We start with a 119-residue nanobody that sits across strands and loops of its target, a cyclophilin TM1367-like domain-containing protein.

Here is the target: MRIKLIFDEKEEVLAELFDTGCAKAIYDILPIEANLNTWGDEFYFSIPLEYPLDETATLKVKAGDIGYWPPGKAMAIFFGPTPASVDENPVPASEVNIIGRLLEDPAKLKKFKKFKKIKIVSL

And here is the starting nanobody: QVQLQESGGGLVQPGGSLRLSCAASGFTFSEYPLLWVRQAPEKGLEWVSTIFQSGFLKYYKDSVKGRFTVSRDNAKNTLYLQMNSLKPEDAAQYYCARDPENPDESYYRGQGTQVTVSS

Structure prediction before any mutation:
């Protein structure tokens, strides 16, 4: 399921949501508007969805992964190392459901850390 | 302008306790996760703990779990680290930190406070 990430109504990034229960539940509540938060090279933001950890739950993520983080009721977008990282790979604070991936170079998002808002729309 | 000022470091014996404080200004404190990081001589910067905006969600490096407790007082713009059962390997300069807004910036942090653990 193709989606578009829109940062401060200025920059757009293509991504996709997978065919998982969590990912479908997120797709069904689009469009989403939220205030961006950062945690190293991770964006996260609360969404109007409560969903438990599922069969995709993992601590092992890659730059370009999109997750759902139940403690924050949040989508998470990984684009480089986080505070918990030991190398250039992201490490989440706790397990996330893997719900999608960026379709563009994750490093592009490093320039977006100044942005305050995200909008997510279906394509 | 983001400003962070750490205090509460000192010299303790192994097994001792210290409480670190961090006074913050120049940003809306309650809107950001905050970190404790540390640096020993000739070592890189090491993540110790993160506390999220409300103070409810807290995460720790494995080697300090059960010994360290992070907290925040959003009304006073202050971050804390209670360090119990201190070990020689905990000796470091401790910094409170906030994520930068630009891709080429380091964490916003203060001058740090020294923790020394000697037998």
């Amino acid at each position: 399921m193709r989606i578009k990430l829109i940062f401060d109504e200025k920059e757009e990034v293509l991504a996709e949501l997978f065919d998982t229960g969590c990912a479908k539940a997120i797709y069904d509540i689009l469009p989403i508007e939220a205030n961006l938060n950062t945690w190293g090279d991770e964006f996260y933001f609360s969404i109007p969805l409560e969903y438990p950890l599922d069969e995709t739950a993992t601590l092992k993520v890659k730059a370009g992964d999109i997750g759902y983080w139940p403690p924050g009721k949040a989508m998470a977008i990984f684009f480089g190392p986080t505070p918990a990282s030991v190398d250039e790979n992201p490490v989440p604070a706790s397990e996330v459901n893997i719900i999608g991936r960026l379709l563009e170079d994750p490093a592009k998002l490093k320039k977006f850390k100044k942005f305050k808002k995200i909008k997510i729309v279906s394509l | 302008q983001v400003q962070l000022q750490e205090s509460g470091g000192g010299l303790v014996q192994p097994g001792g306790s210290l409480r670190l404080s961090c006074a913050a200004s120049g940003f809306t404190f309650s809107e950001y996760p905050l970190l404790w990081v540390r640096q020993a001589p000739e070592k890189g910067l090491e993540w110790v703990s993160t506390i999220f905006q409300s103070g409810f969600l807290k995460y720790y490096k494995d080697s300090v779990k059960g010994r360290f407790t992070v907290s925040r007082d959003n009304a006073k713009n202050t971050l804390y680290l209670q360090m119990n059962s201190l070990k020689p390997e905990d000796a470091a300069q401790y910094y409170c930190a906030r994520d930068p807004e630009n891709p080429d910036e380091s964490y916003y942090r203060g001058q740090g406070t020294q923790v020394t653990v000697s037998s």

Numbering runs sequentially along each chain, without an antibody scheme. All structures and shifts in binding are computed, and none has been checked by experiment.

The binder's T50, F52 and D99 gather around target W39, while its Q53 hydrogen-bonds to target N37 and Y44. Binder L57 and Y59 lean on target W69, and binder L35 and W47 cover target P83. In CDR3, E101 and P103 reach the target's lysine-rich stretch from K110 to K116. We compare each candidate with the best design so far, which we call the reference.

Our first candidate is Y107M, in CDR3, and the predicted effect is negative. The tyrosine only grazes target G40 and P83, yet with methionine the nanobody cannot be placed reliably. Such light contacts leave the loss unexplained, and we keep the starting design.

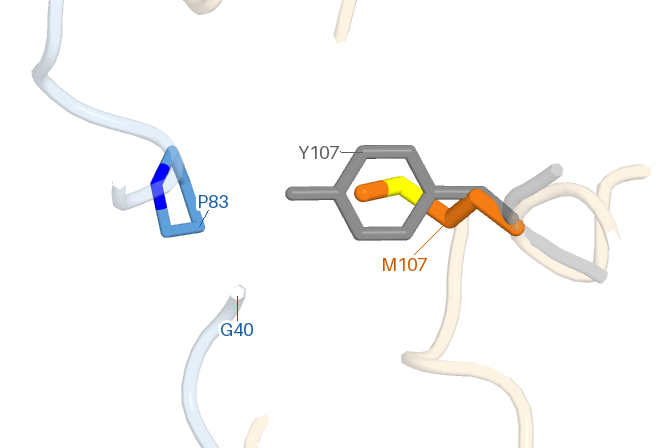
Y107M is shown with the old side chain in gray, the new one in orange, and target G40 and P83 in blue. The close-ups each come from a single predicted structure, whose polar contacts are dashed; the discussion ignores those that don't recur across predictions.

E31D, in CDR1, is predicted to strengthen binding. Glutamate brushes target N37, while aspartate, equally charged but one carbon shorter, makes no lasting contact. Binder F52 also loses touch with target A93. Neither difference explains the gain, but this candidate becomes the reference.

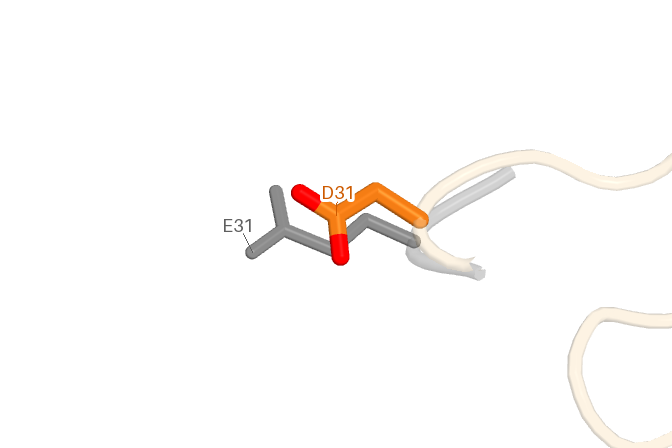
E31D is shown with no target residue near enough to draw.

Back in CDR3, Y107I brings a large predicted loss. The tyrosine's light touch on target P83 gives way to an uncertain binding arrangement. Isoleucine branches next to the backbone and may suit this loop poorly, so we keep tyrosine.

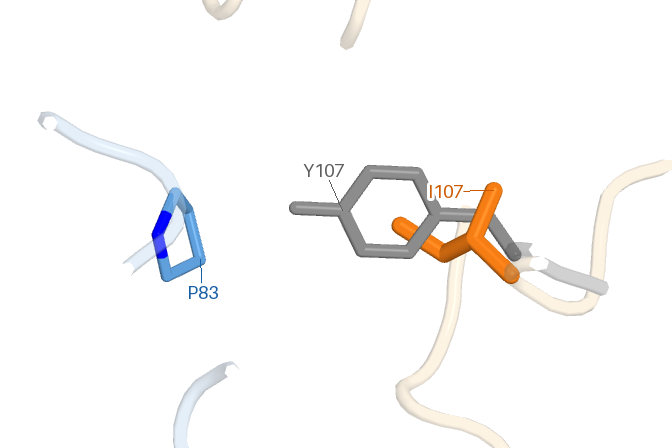
Y107I appears beside target P83.

For P33Q, in CDR1, the predicted effect is strongly negative. Proline skims target T38 and Y44, and the glutamine candidate has no dependable placement. A longer, polar side chain may not fit here, or the loop may need proline's rigidity. The reference stands.

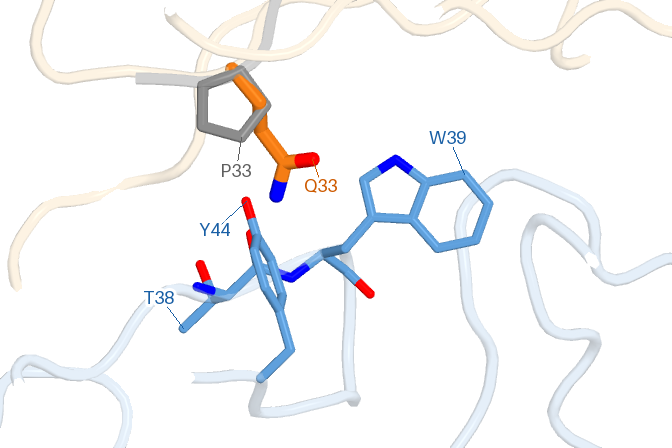
P33Q is laid onto the reference pose, with target T38, W39 and Y44.

L57I, in CDR2, is predicted to weaken binding. Both side chains rest against target W69 and P71, so the contacts do not tell them apart. They are isomers, and moving the branch point may make the fit less snug. Leucine stays.

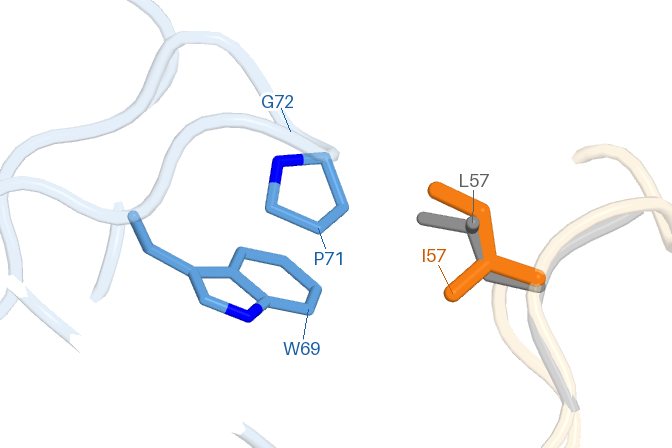
L57I is drawn with target W69, P71 and G72.

P100S, in CDR3, gives a predicted gain. Serine, like proline before it, just brushes target K113, but the neighboring binder residue E101 now settles against target K114. Perhaps releasing proline's constraint on the backbone lets the loop adjust. The new reference carries S100 along with D31.

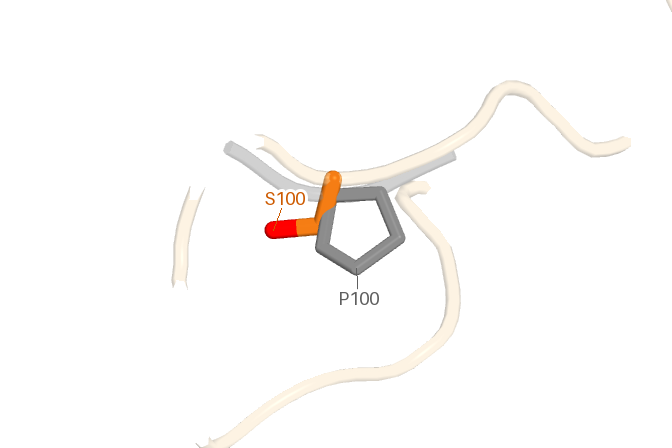
P100S appears with no target residue within drawing range.

With P33F we get a large predicted loss. Proline lies lightly against target T38 and Y44, whereas phenylalanine leaves the complex poorly defined. Since a hydrophobic ring fares badly just as glutamine does, polarity alone is unlikely to be the trouble. We keep proline.

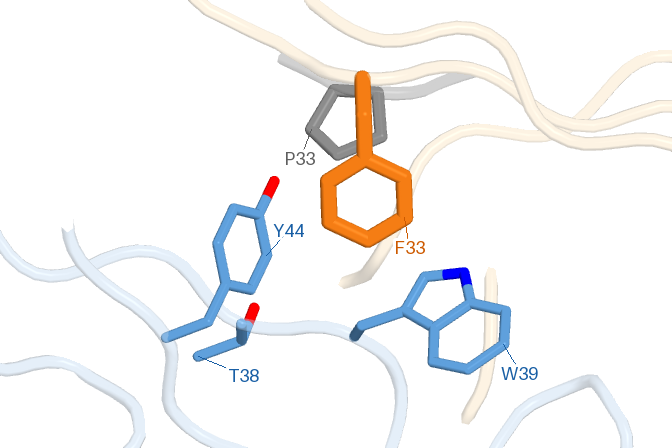
P33F is shown near target T38, W39 and Y44.

The CDR3 change D99T is predicted to weaken binding greatly. Aspartate hydrogen-bonds to target T38 and to the backbone of W39 and G40, and it also lies against W39. With threonine, no reliable arrangement emerges. A neutral hydroxyl probably cannot replace a carboxylate that accepts several hydrogen bonds at once, and aspartate stays.

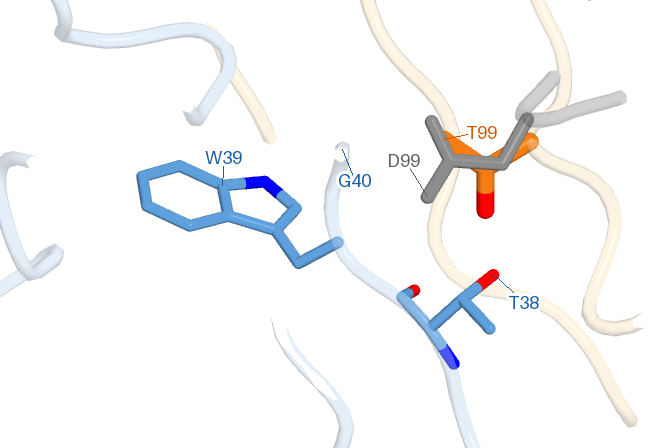
D99T is overlaid on the reference pose, beside target T38, W39 and G40.

For F56N, in CDR2, the predicted effect is positive. Neither residue holds a contact with the target, but binder F52 regains its contact with target A93. A small polar residue may suit this part of the loop better and help seat F52 indirectly. N56 joins D31 and S100 in the reference.

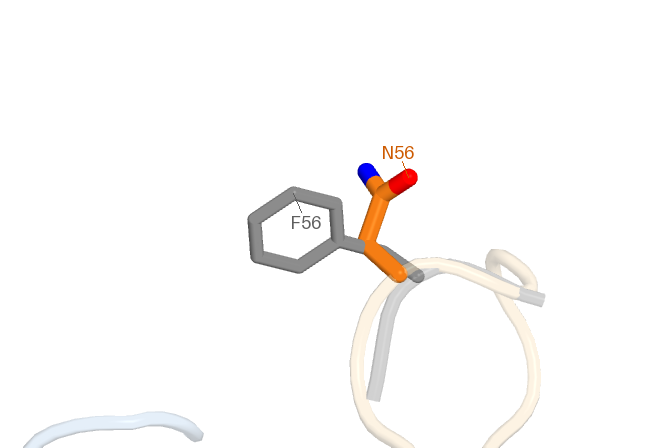
F56N is shown without target residues, as none lies close enough.

P33L produces a large predicted loss. Where proline only skims target T38 and Y44, leucine presses against target W39 and Y44, and binder F52 loses its hold on target W39 and A93. The larger residue seems to displace F52, so a new contact can come at the expense of a more useful one. The reference is unchanged.

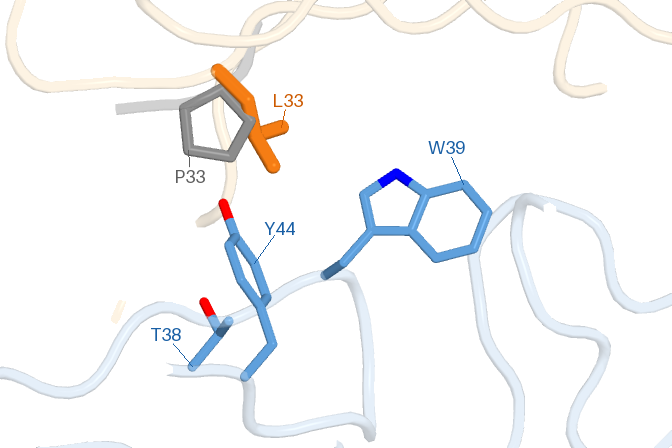
P33L appears with target T38, W39 and Y44.

Q53L, in CDR2, is predicted to weaken binding. Glutamine's amide hydrogen-bonds to target N37 and Y44, which nonpolar leucine merely grazes. Binder P33 now rests on target Y44, but apparently this does not make up for the missing bonds. We keep glutamine.

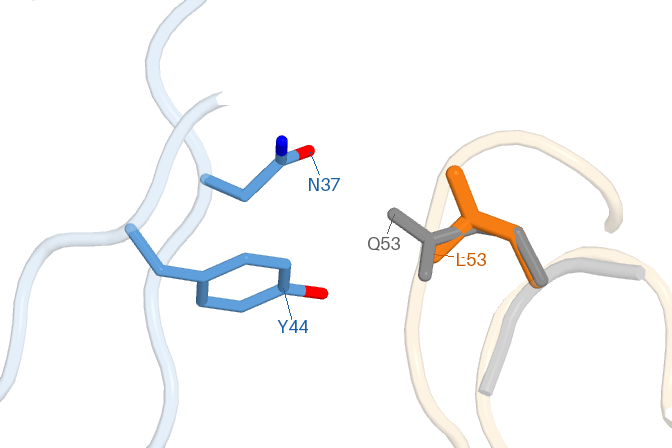
Q53L is drawn beside target N37 and Y44.

With Y107L, the predicted effect is negative. Tyrosine's faint contact with target P83 disappears, and leucine finds no stable partner on the target. Methionine, isoleucine and leucine all fall short, which suggests that tyrosine's ring or hydroxyl supports the shape of CDR3. Tyrosine remains.

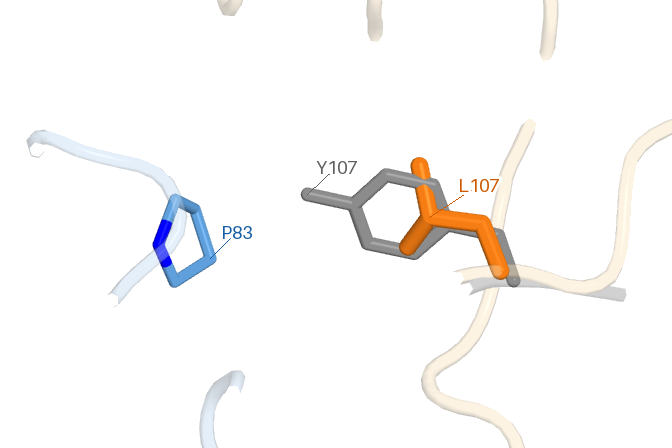
L107 and the tyrosine it replaces in Y107L are shown with target P83.

In CDR1, L35Y gives a predicted loss. Both residues lie against target P83, and binder P33 even gains a contact with target W39. The contacts therefore do not account for the result, though tyrosine may be too bulky here. We stay with leucine.

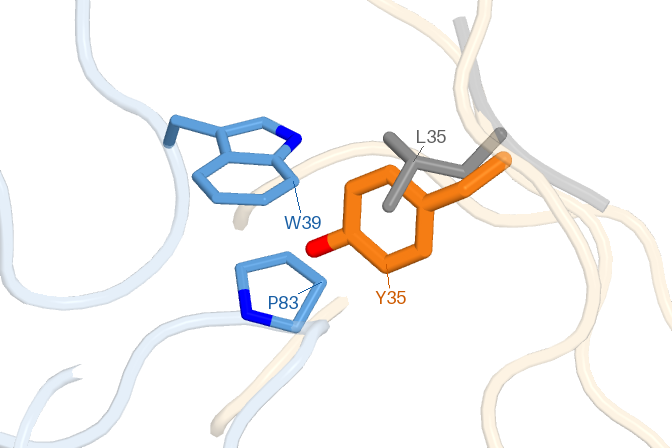
L35Y appears alongside target W39 and P83.

F52G, in CDR2, is predicted to weaken binding sharply. Phenylalanine nestles among target W39, Y44, W69 and A93, a largely aromatic patch well suited to a hydrophobic ring. Glycine presumably leaves that space empty, and the nanobody's position becomes uncertain. The reference holds.

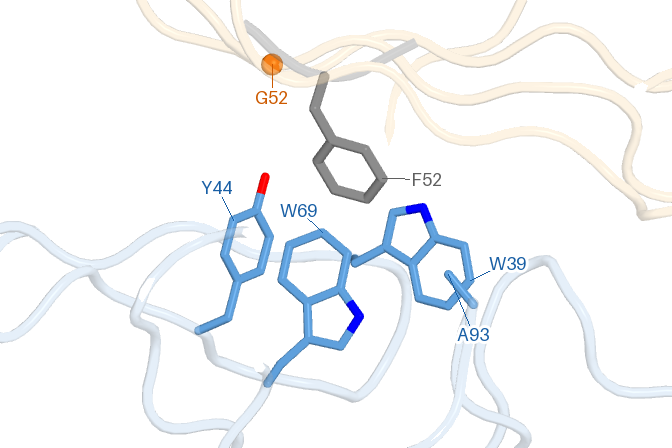
F52G is shown among target W39, Y44, W69 and A93.

At the same position, F52D has a strongly negative predicted effect. The ring's contacts with that patch again give way to an unreliable complex. Aspartate would be costly to bury, but uncharged glycine also fares badly, so the missing ring is the likely common cause. Phenylalanine stays.

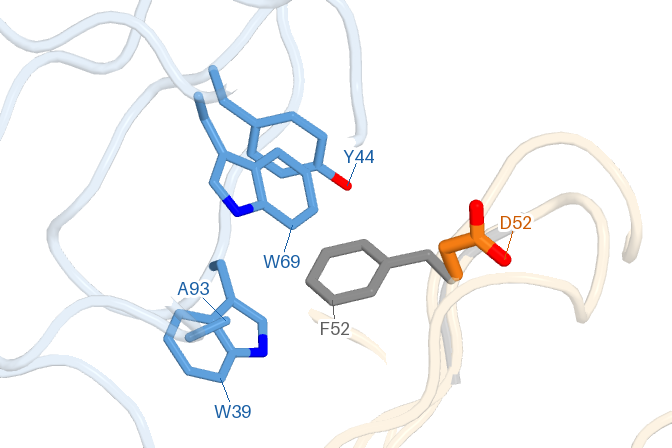
F52D is laid onto the reference pose, with target W39, Y44, W69 and A93.

Y59S, also in CDR2, brings a large predicted loss. Tyrosine spreads across target W69, A93 and S94, while serine offers only a hydrogen bond to the backbone of A93. That bond appears to be a poor trade for broad surface contact, and we keep tyrosine.

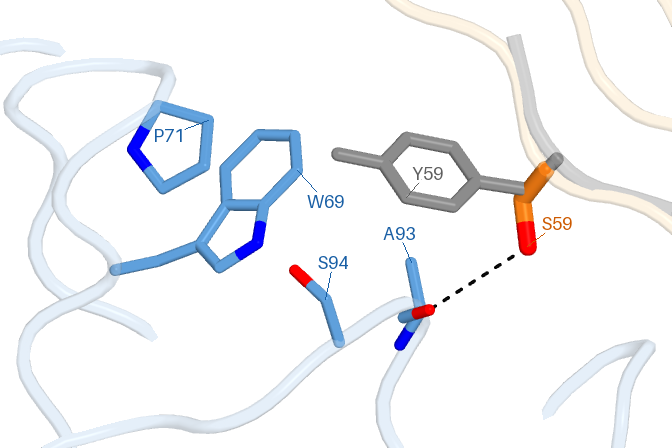
Y59S is drawn with target W69, P71, A93 and S94.

P33Y is predicted to weaken binding greatly. Proline's light fit beside target T38 and Y44 is replaced by a complex too uncertain to interpret. Every replacement tried here is larger than proline and lacks its backbone constraint, so crowding, a changed loop shape or both could be responsible. Proline remains.

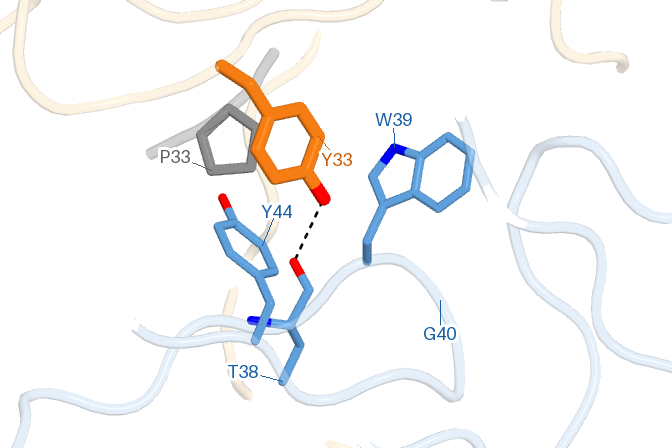
P33Y appears near target T38, W39, G40 and Y44.

For T50L, in CDR2, the predicted effect is strongly negative. Threonine both hydrogen-bonds to target W39 and rests against it, while the leucine candidate finds no trustworthy placement. Losing the hydroxyl and adding bulk may each contribute. We keep threonine.

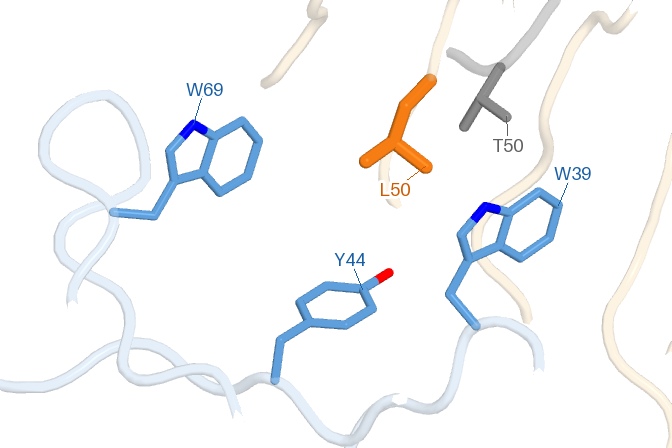
T50L is shown with target W39, Y44 and W69.

That leaves the reference carrying E31D, P100S and F56N as our best design, with a confidently modelled interface and a large predicted gain over the start.

Here is its sequence: QVQLQESGGGLVQPGGSLRLSCAASGFTFSDYPLLWVRQAPEKGLEWVSTIFQSGNLKYYKDSVKGRFTVSRDNAKNTLYLQMNSLKPEDAAQYYCARDSENPDESYYRGQGTQVTVSS

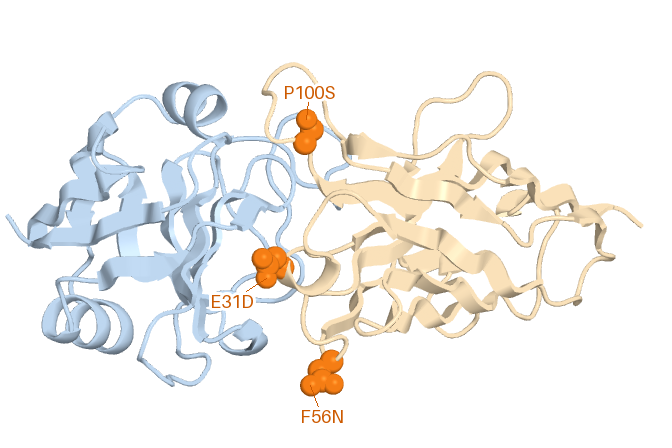
The whole final complex shows the target in pale blue and the binder in pale orange, with the side chains from E31D, P100S and F56N as orange spheres.

So what does this target want? The predictions favor a binder that surrounds target W39 and its aromatic neighbors. That means a hydrophobic ring at binder position 52, a small hydrogen-bonding side chain at 50, and a carboxylate at 99 for target T38 and the adjoining backbone. They also favor an amide at binder 53 for target N37 and Y44, with leucine at binder 57 and tyrosine at 59 against target W69. Binder L35 covers target P83 together with W47, a framework position that no candidate tests.

Around this core, the predictions favor keeping the binder's P33 and Y107, although both touch the target only lightly. They prefer its D31, N56 and S100, small polar or charged residues whose benefit seems indirect. They argue against enlarging binder positions 33, 35 or 50, removing the rings at 52, 59 or 107, and giving up the hydrogen bonds at 50, 53 or 99.